Mutating a nanobody against dicarbonyl and L-xylulose reductase

The target was dicarbonyl and L-xylulose reductase.

Target sequence: MWSCWSGVQRAIEMIRGLEHLSYKERPRIGRAVAVALCKAGARVTALSRTAADLESLVRECPGIEPLCLDLADWDATEAAVGAAGPFELLVNNAAVAMLQPFLQVTREAVKRSFDVNFRAVLHVSQIVARQMIAQGLPGAIVNVSSQASQRALRDHAVYCSTKSALDMLSKVMAMELGPHKIRVNTVNPTVVMTDMGRINWSDPQKSAAMINRIPLGKFAEVDDVVNSILFLLSDKSAMTTGSSLMVDGGFLVS

Starting nanobody, numbered sequentially like the target: QVQLVETGGGLVQTGGSLRLSCKASGRTSYIFVMGWFRQAPGKERDFVAKIGVRNGYTTYADSVKGRFTISRDNASNMVYLLMNNLKPEDTAVYYCAAIDWRDVSVSSRENYTYWGQGTQVTVSS

The predicted pose of the binder on its target:
Amino acid sequence: MWSCWSGVQRAIEMIRGLEHLSYKERPRIGRAVAVALCKAGARVTALSRTAADLESLVRECPGIEPLCLDLADWDATEAAVGAAGPFELLVNNAAVAMLQPFLQVTREAVKRSFDVNFRAVLHVSQIVARQMIAQGLPGAIVNVSSQASQRALRDHAVYCSTKSALDMLSKVMAMELGPHKIRVNTVNPTVVMTDMGRINWSDPQKSAAMINRIPLGKFAEVDDVVNSILFLLSDKSAMTTGSSLMVDGGFLVS
Amino acid sequence: QVQLVETGGGLVQTGGSLRLSCKASGRTSYIFVMGWFRQAPGKERDFVAKIGVRNGYTTYADSVKGRFTISRDNASNMVYLLMNNLKPEDTAVYYCAAIDWRDVSVSSRENYTYWGQGTQVTVSS
């Protein structure tokens, strides 16, 4: 089904290492997306600030082209992503989650969270969208958001805010880039069963409390999120733009 | 900071062939698309063909499909337009043009940043 991106030359994905602990699931999803795109026949450029993660990824899928840089560095990002293009597919999966009680939110956490979760996404998307328009070919962008864009979570004031902003940015991008045959959508996952997620949720009482809030009665797997991203990148979603696809087992509506 | 120089124009009889060349020089790393336009006397400049310099994807105006072929040599920063089965209506000044991706705007459908001086092609009967 996803075995060939006919006509696709290049995909770029922003894959981040975590700066501050609490949401370690995102690097696993980013890695799995890069591998799945590579196996589906895309030429993948994987962008991360963590060289070791990129080296490990290239060992798993040698066709992946690594791009090591910190997205907070505007000029380096412009130069590197510009030189690596052009791309037909973009996945923005880079995020940091600096969790702090509301009254203890620091200036540093606000700046870093918005620099990575919002500003870097805007900037990379500008670069890649200009490349797509210059080529004159259809394009697709998926921004990995979160159910937290639409649901308040304790200690997530900044994270929720950045993901809400990302959802709205994605709608504006879809509106303005649609005339150029570029689709833009978000995927909004909740708790995902990565290896670390299985450890963090192994307590039966903690697990049961969260699962009771999920209509489908289980945590998502990495592939549940990856499959939704691949769908939104593919021509099977050709009339889908400006949307937010919840991959949360129904958590948000419960 | 990109210069485009066309060569290969000239006089050719109907049914003949001609190959135009365009050399890009200067800071070409941001050029993703190169193309050809033409302008006949008293007419507006018309799109002829374009090529993605990194991906090789080509697009042609309907009036030249099947007769003209655009190609590239990235090692030399050259783009070529092979024109076969030429007709008198192909007589025009042919311009090489290039898109710098940094100058592309969402509000514009045509974003050619750099233009050559043009080369005359004349097709006689």

All structures and outcomes here came from computer prediction, not laboratory measurement.

1. The first design combined V33P and R54V. In the binder, V33 in CDR1 grazed target A134 and Q135, while R54 in CDR2 lay against target G85 and P86 and hydrogen-bonded to the A83 and G85 backbone. The predicted effect on binding was strongly negative, and no reliable pose emerged. Valine cannot replace arginine's hydrogen bonds, and proline may have distorted the backbone, so either could have been responsible.

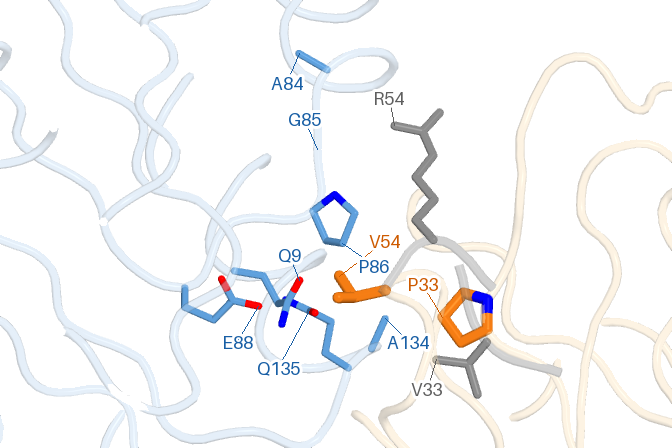
R54V and V33P overlaid on the earlier pose near target G85, P86 and Q135, with old side chains gray, new ones orange and target residues blue. Throughout, dashed lines are the polar contacts of just the one model drawn; only those that persist from model to model count as bonds in the text.

2. V106P and R109P both altered CDR3. V106 rested against target E176 and L177 and made a backbone hydrogen bond to target H180, whereas R109 had no lasting contact. Predicted engagement of the target waned, and the variant's placement was uncertain. Proline lacks a backbone NH and restricts loop shape, which may have disrupted this stretch.

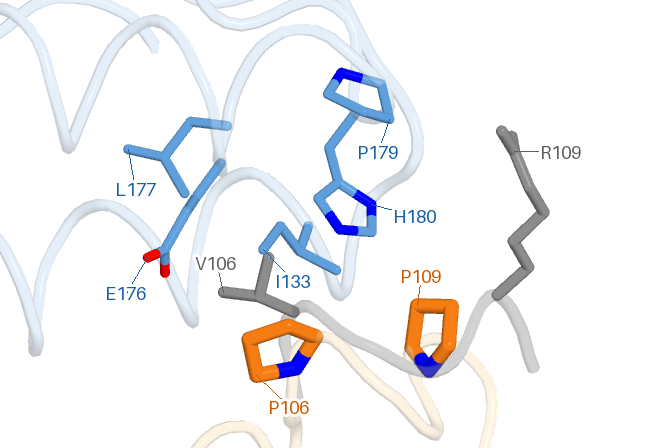
V106P and R109P near target E176, L177 and H180.

3. Next came Y57E in CDR2 and S108Y in CDR3. Y57 leaned on target L137, and S108 brushed target H180. The predicted verdict was a severely impaired binder, without a trustworthy pose. A charge beside leucine or a bulky ring replacing serine could each have been costly.

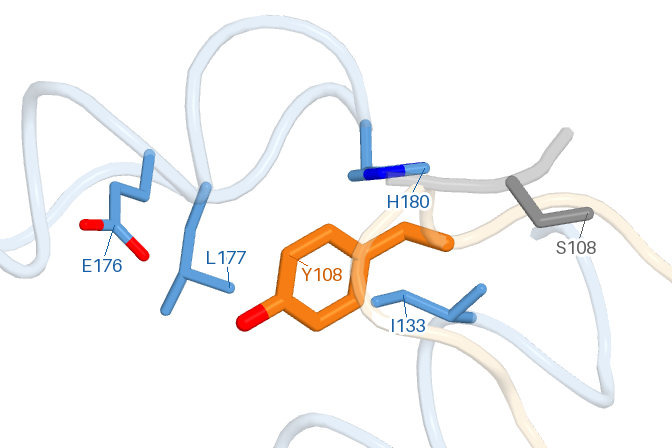
S108Y near target L177 and H180.

4. V106L and R109Q revisited the valine beside target E176 and L177 and the arginine with no stable partner. The computed binding call was an improvement, and this design became the running best. L106 kept the contacts with E176 and L177, though not the H180 hydrogen bond, and Q109 stayed free. The longer leucine may have fitted this patch better, but neither mutation was tested alone.

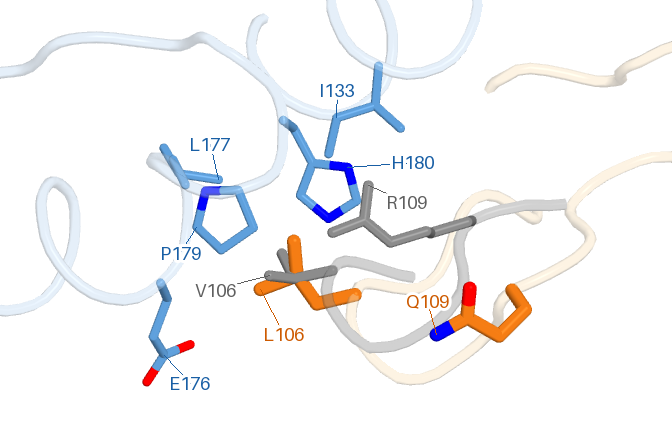
V106L and R109Q near target E176, L177 and H180.

5. V104Y and L106Y put aromatic rings into CDR3. V104 nestled against target R130, I133 and A134, with a backbone hydrogen bond to R130, and L106 met target E176 and L177. All told, the variant was predicted to bind far more weakly. It had no dependable pose, perhaps because one or both rings were too large for their sites.

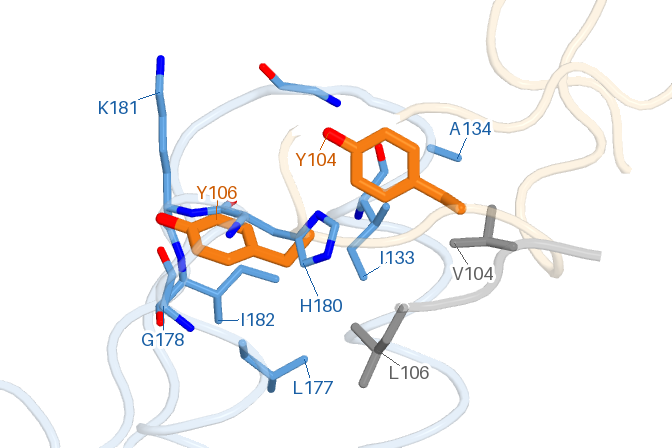
V104Y and L106Y overlaid on the earlier pose near target I133, A134, L177 and H180.

6. Y57I replaced a tyrosine that now touched target V8 as well as L137. Judged against the running best, it conferred essentially no change in predicted binding and was not kept. I57 only skimmed L137, suggesting that the ring's wider contact contributed little.

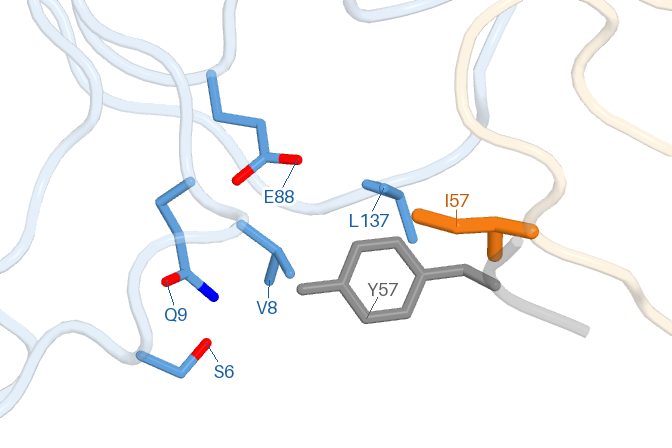
Y57I near target V8 and L137.

7. Y57H exchanged the same tyrosine, beside target V8 and L137, for a smaller, more polar ring. The computed effect on binding was neutral, so the running best stood. H57 retained the L137 contact without V8, again implying that V8 was dispensable.

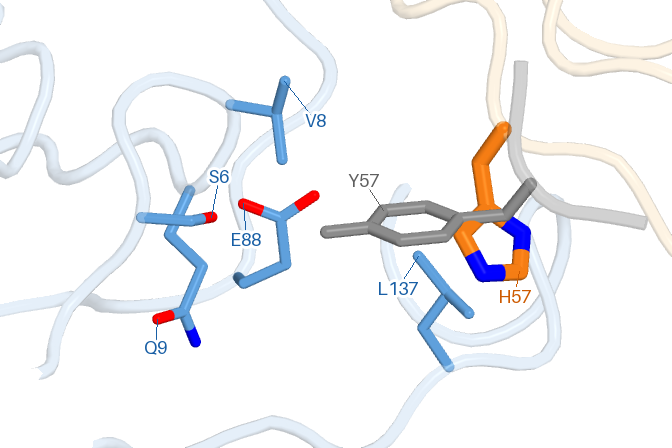
Y57H near target V8 and L137.

8. F32Y was paired with L106G. F32 in CDR1 covered target G85, P86 and Q131, while L106 sat against target E176 and L177. Modelled engagement of the target weakened. Y32 kept the ring's contacts and hydrogen-bonded to target Q131 and the G82 backbone, and its own backbone bonded to Q135, but G106 merely grazed target H180. Losing leucine's packing may have outweighed those bonds, although tyrosine itself could also have been unfavorable.

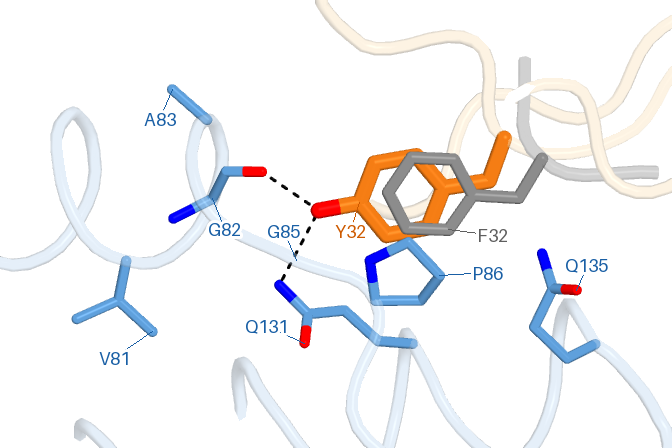
F32Y near target G82, G85, P86, Q131 and Q135.

9. V104T swapped a methyl group for a hydroxyl on the valine lodged against target R130, I133 and A134. The predicted verdict was a greatly impaired binder that could not be placed with confidence. Because threonine and valine are nearly the same shape, polarity was the likely cause: a hydroxyl is costly to bury against nonpolar side chains.

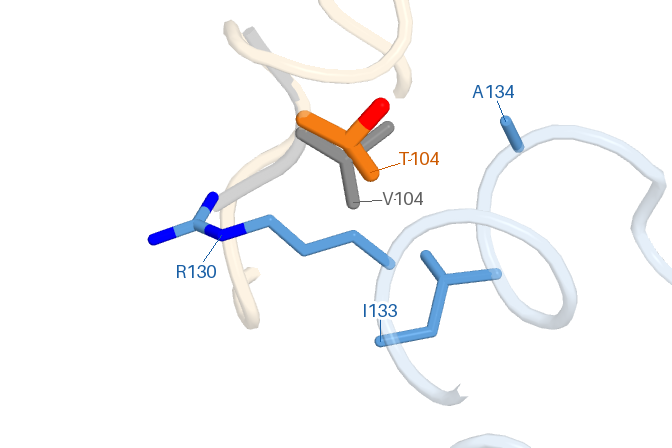
V104T near target R130, I133 and A134.

10. R54F came with I99V. R54 hydrogen-bonded to the target's G85 backbone and touched P86, while I99 in CDR3 contacted target A134. Computed binding fell sharply relative to the running best, leaving no credible pose. Phenylalanine, like valine earlier, lacks a side-chain donor for the target backbone, but shortening I99 may also have left a gap.

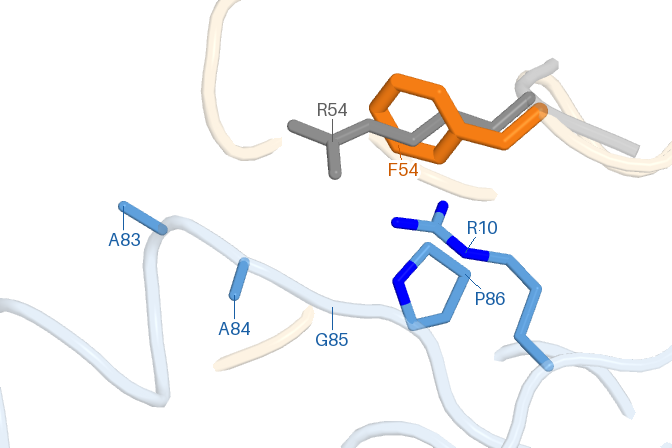
R54F overlaid on the earlier pose near target A83, G85 and P86.

11. V33I enlarged a residue now resting on target Q135, and L106V restored the original valine beside target E176 and L177. Overall, the variant was expected to bind much more weakly, and its pose was unresolved. The starting design had accommodated V106, so crowding by I33 was a plausible cause, though the reversion may also have given up an earlier gain.

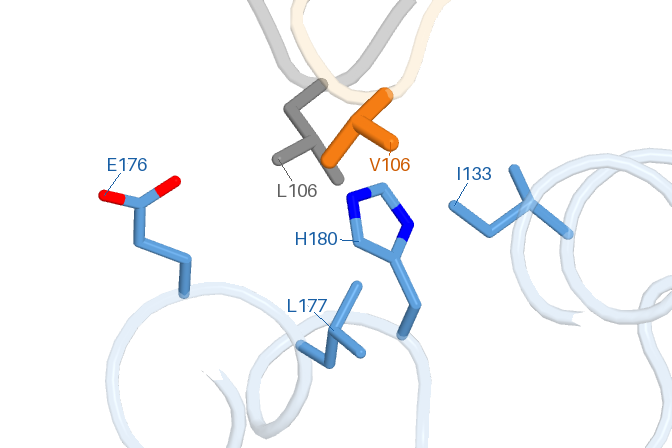
L106V near target E176, L177 and H180.

12. F32E and L106Y changed the phenylalanine over target G85, P86 and Q131 and the leucine against target E176 and L177. Compared with the running best, they greatly diminished predicted binding and yielded no convincing pose. Glutamate would put a charge on an uncharged patch, while Y106 had also appeared in design 5, leaving both under suspicion.

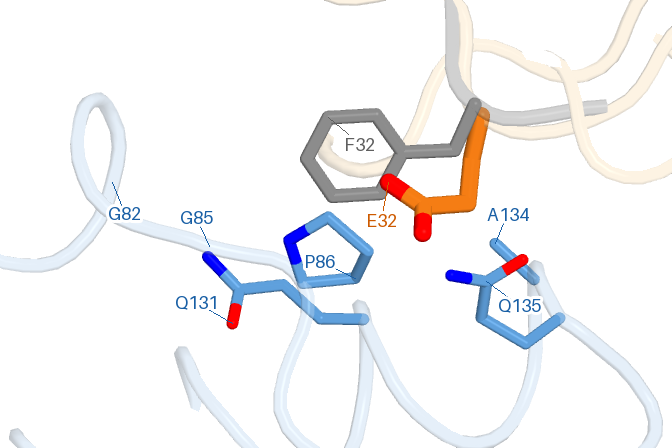
F32E overlaid on the earlier pose near target G85, P86 and Q131.

13. Y57H returned alongside S105T. Y57 touched target V8 and L137, while S105 in CDR3 had no consistent contact. The predicted effect on binding was positive, making this the running best. H57 lay against L137, and T105 lightly touched target I133. Since Y57H alone had been neutral, the gain pointed to S105T, at least alongside histidine. So faint a contact hardly explained it, but threonine's branching may have steadied the loop.

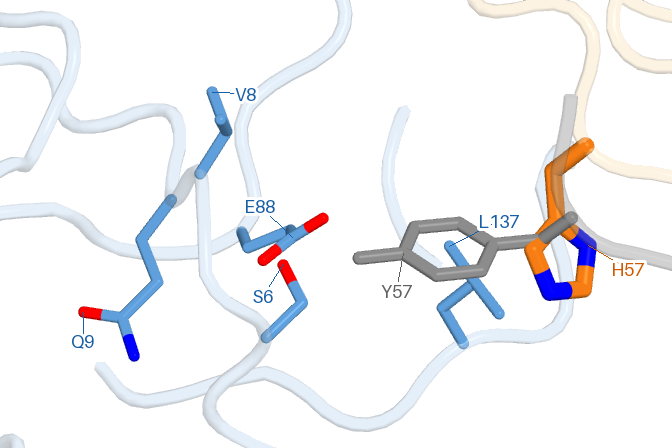
Y57H near target V8 and L137.

14. W101N removed a large CDR3 ring that spanned target G82, I127, R130 and Q131. Predicted engagement of the target declined. N101 still met R130 and Q131 and hydrogen-bonded to the Q131 backbone, but no longer reached G82 or I127. Binder Y30, F32 and V33 gained contacts with target G82, A84 and A134, respectively, while binder V104 lost A134. These shifts apparently could not replace tryptophan's broad nonpolar surface.

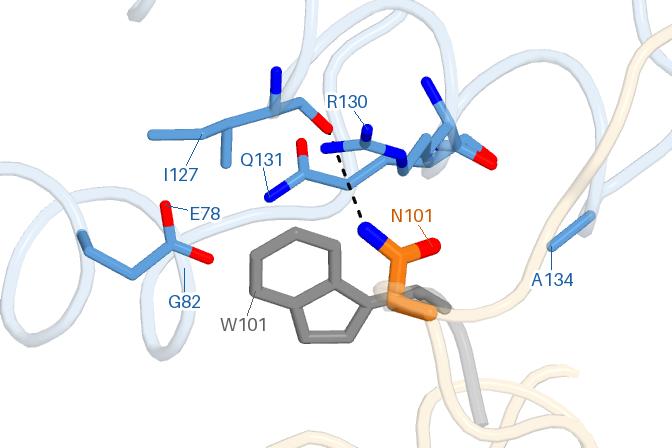
W101N near target G82, I127, R130 and Q131.

15. F32L replaced the ring lying on target G85, P86 and Q131, at a position whose backbone then hydrogen-bonded to target Q135. The predicted verdict was a greatly improved binder, which became the running best. L32 kept P86 and Q131 but gave up G85 and the Q135 bond. Binder K50 gained a hydrogen bond to the Q135 backbone, while binder R54 lost one to target A83. The smaller, still nonpolar leucine may have let neighboring loops settle more favorably.

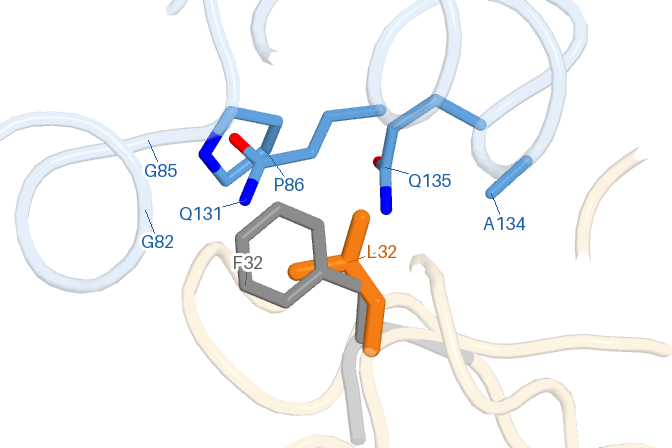
F32L near target G85, P86, Q131 and Q135.

Design 15 was the overall best, carrying F32L, Y57H, S105T, V106L and R109Q. It had a confidently modelled interface and was predicted to bind far better than the starting nanobody.

Final sequence: QVQLVETGGGLVQTGGSLRLSCKASGRTSYILVMGWFRQAPGKERDFVAKIGVRNGHTTYADSVKGRFTISRDNASNMVYLLMNNLKPEDTAVYYCAAIDWRDVTLSSQENYTYWGQGTQVTVSS

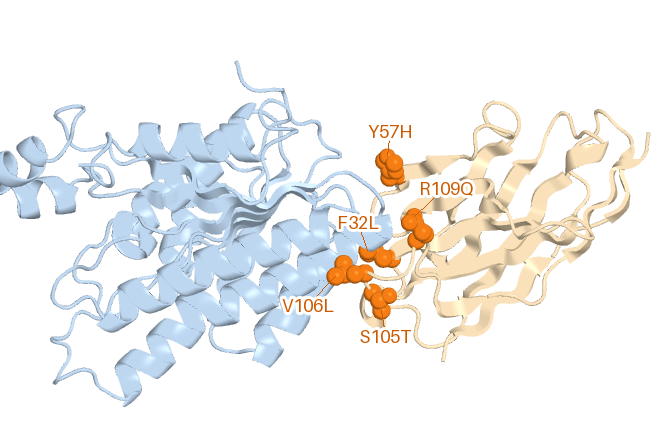
The final complex, with the target pale blue, the binder pale orange and side chains that differ from the start shown as orange spheres.

The predictions favored a nonpolar core on the target helix running from I127 to Q135. In the binder, that meant a broad ring at W101, a compact nonpolar side chain at V104, and leucine rather than phenylalanine at position 32, against target P86 and Q131. Binder V33 and I99 also touched this helix, and L106 lay against target E176, with its backbone again bonded to H180.

Around that core, the favored design used hydrogen bonds from binder R54 to the target's G82 and G85 backbone, and from binder K50 and N55 to target Q135. Position 57 accepted tyrosine, histidine or isoleucine beside target L137, and threonine appeared preferable at 105.

The clearest things to avoid were a hydroxyl at 104 and a small polar residue at 101. Evidence from paired mutations also cautioned, less firmly, against replacing R54 or V33, placing glutamate at 32 or 57, putting tyrosine at 104, 106 or 108, and introducing proline or glycine at 106. Added hydrogen bonds did not by themselves ensure better predicted binding.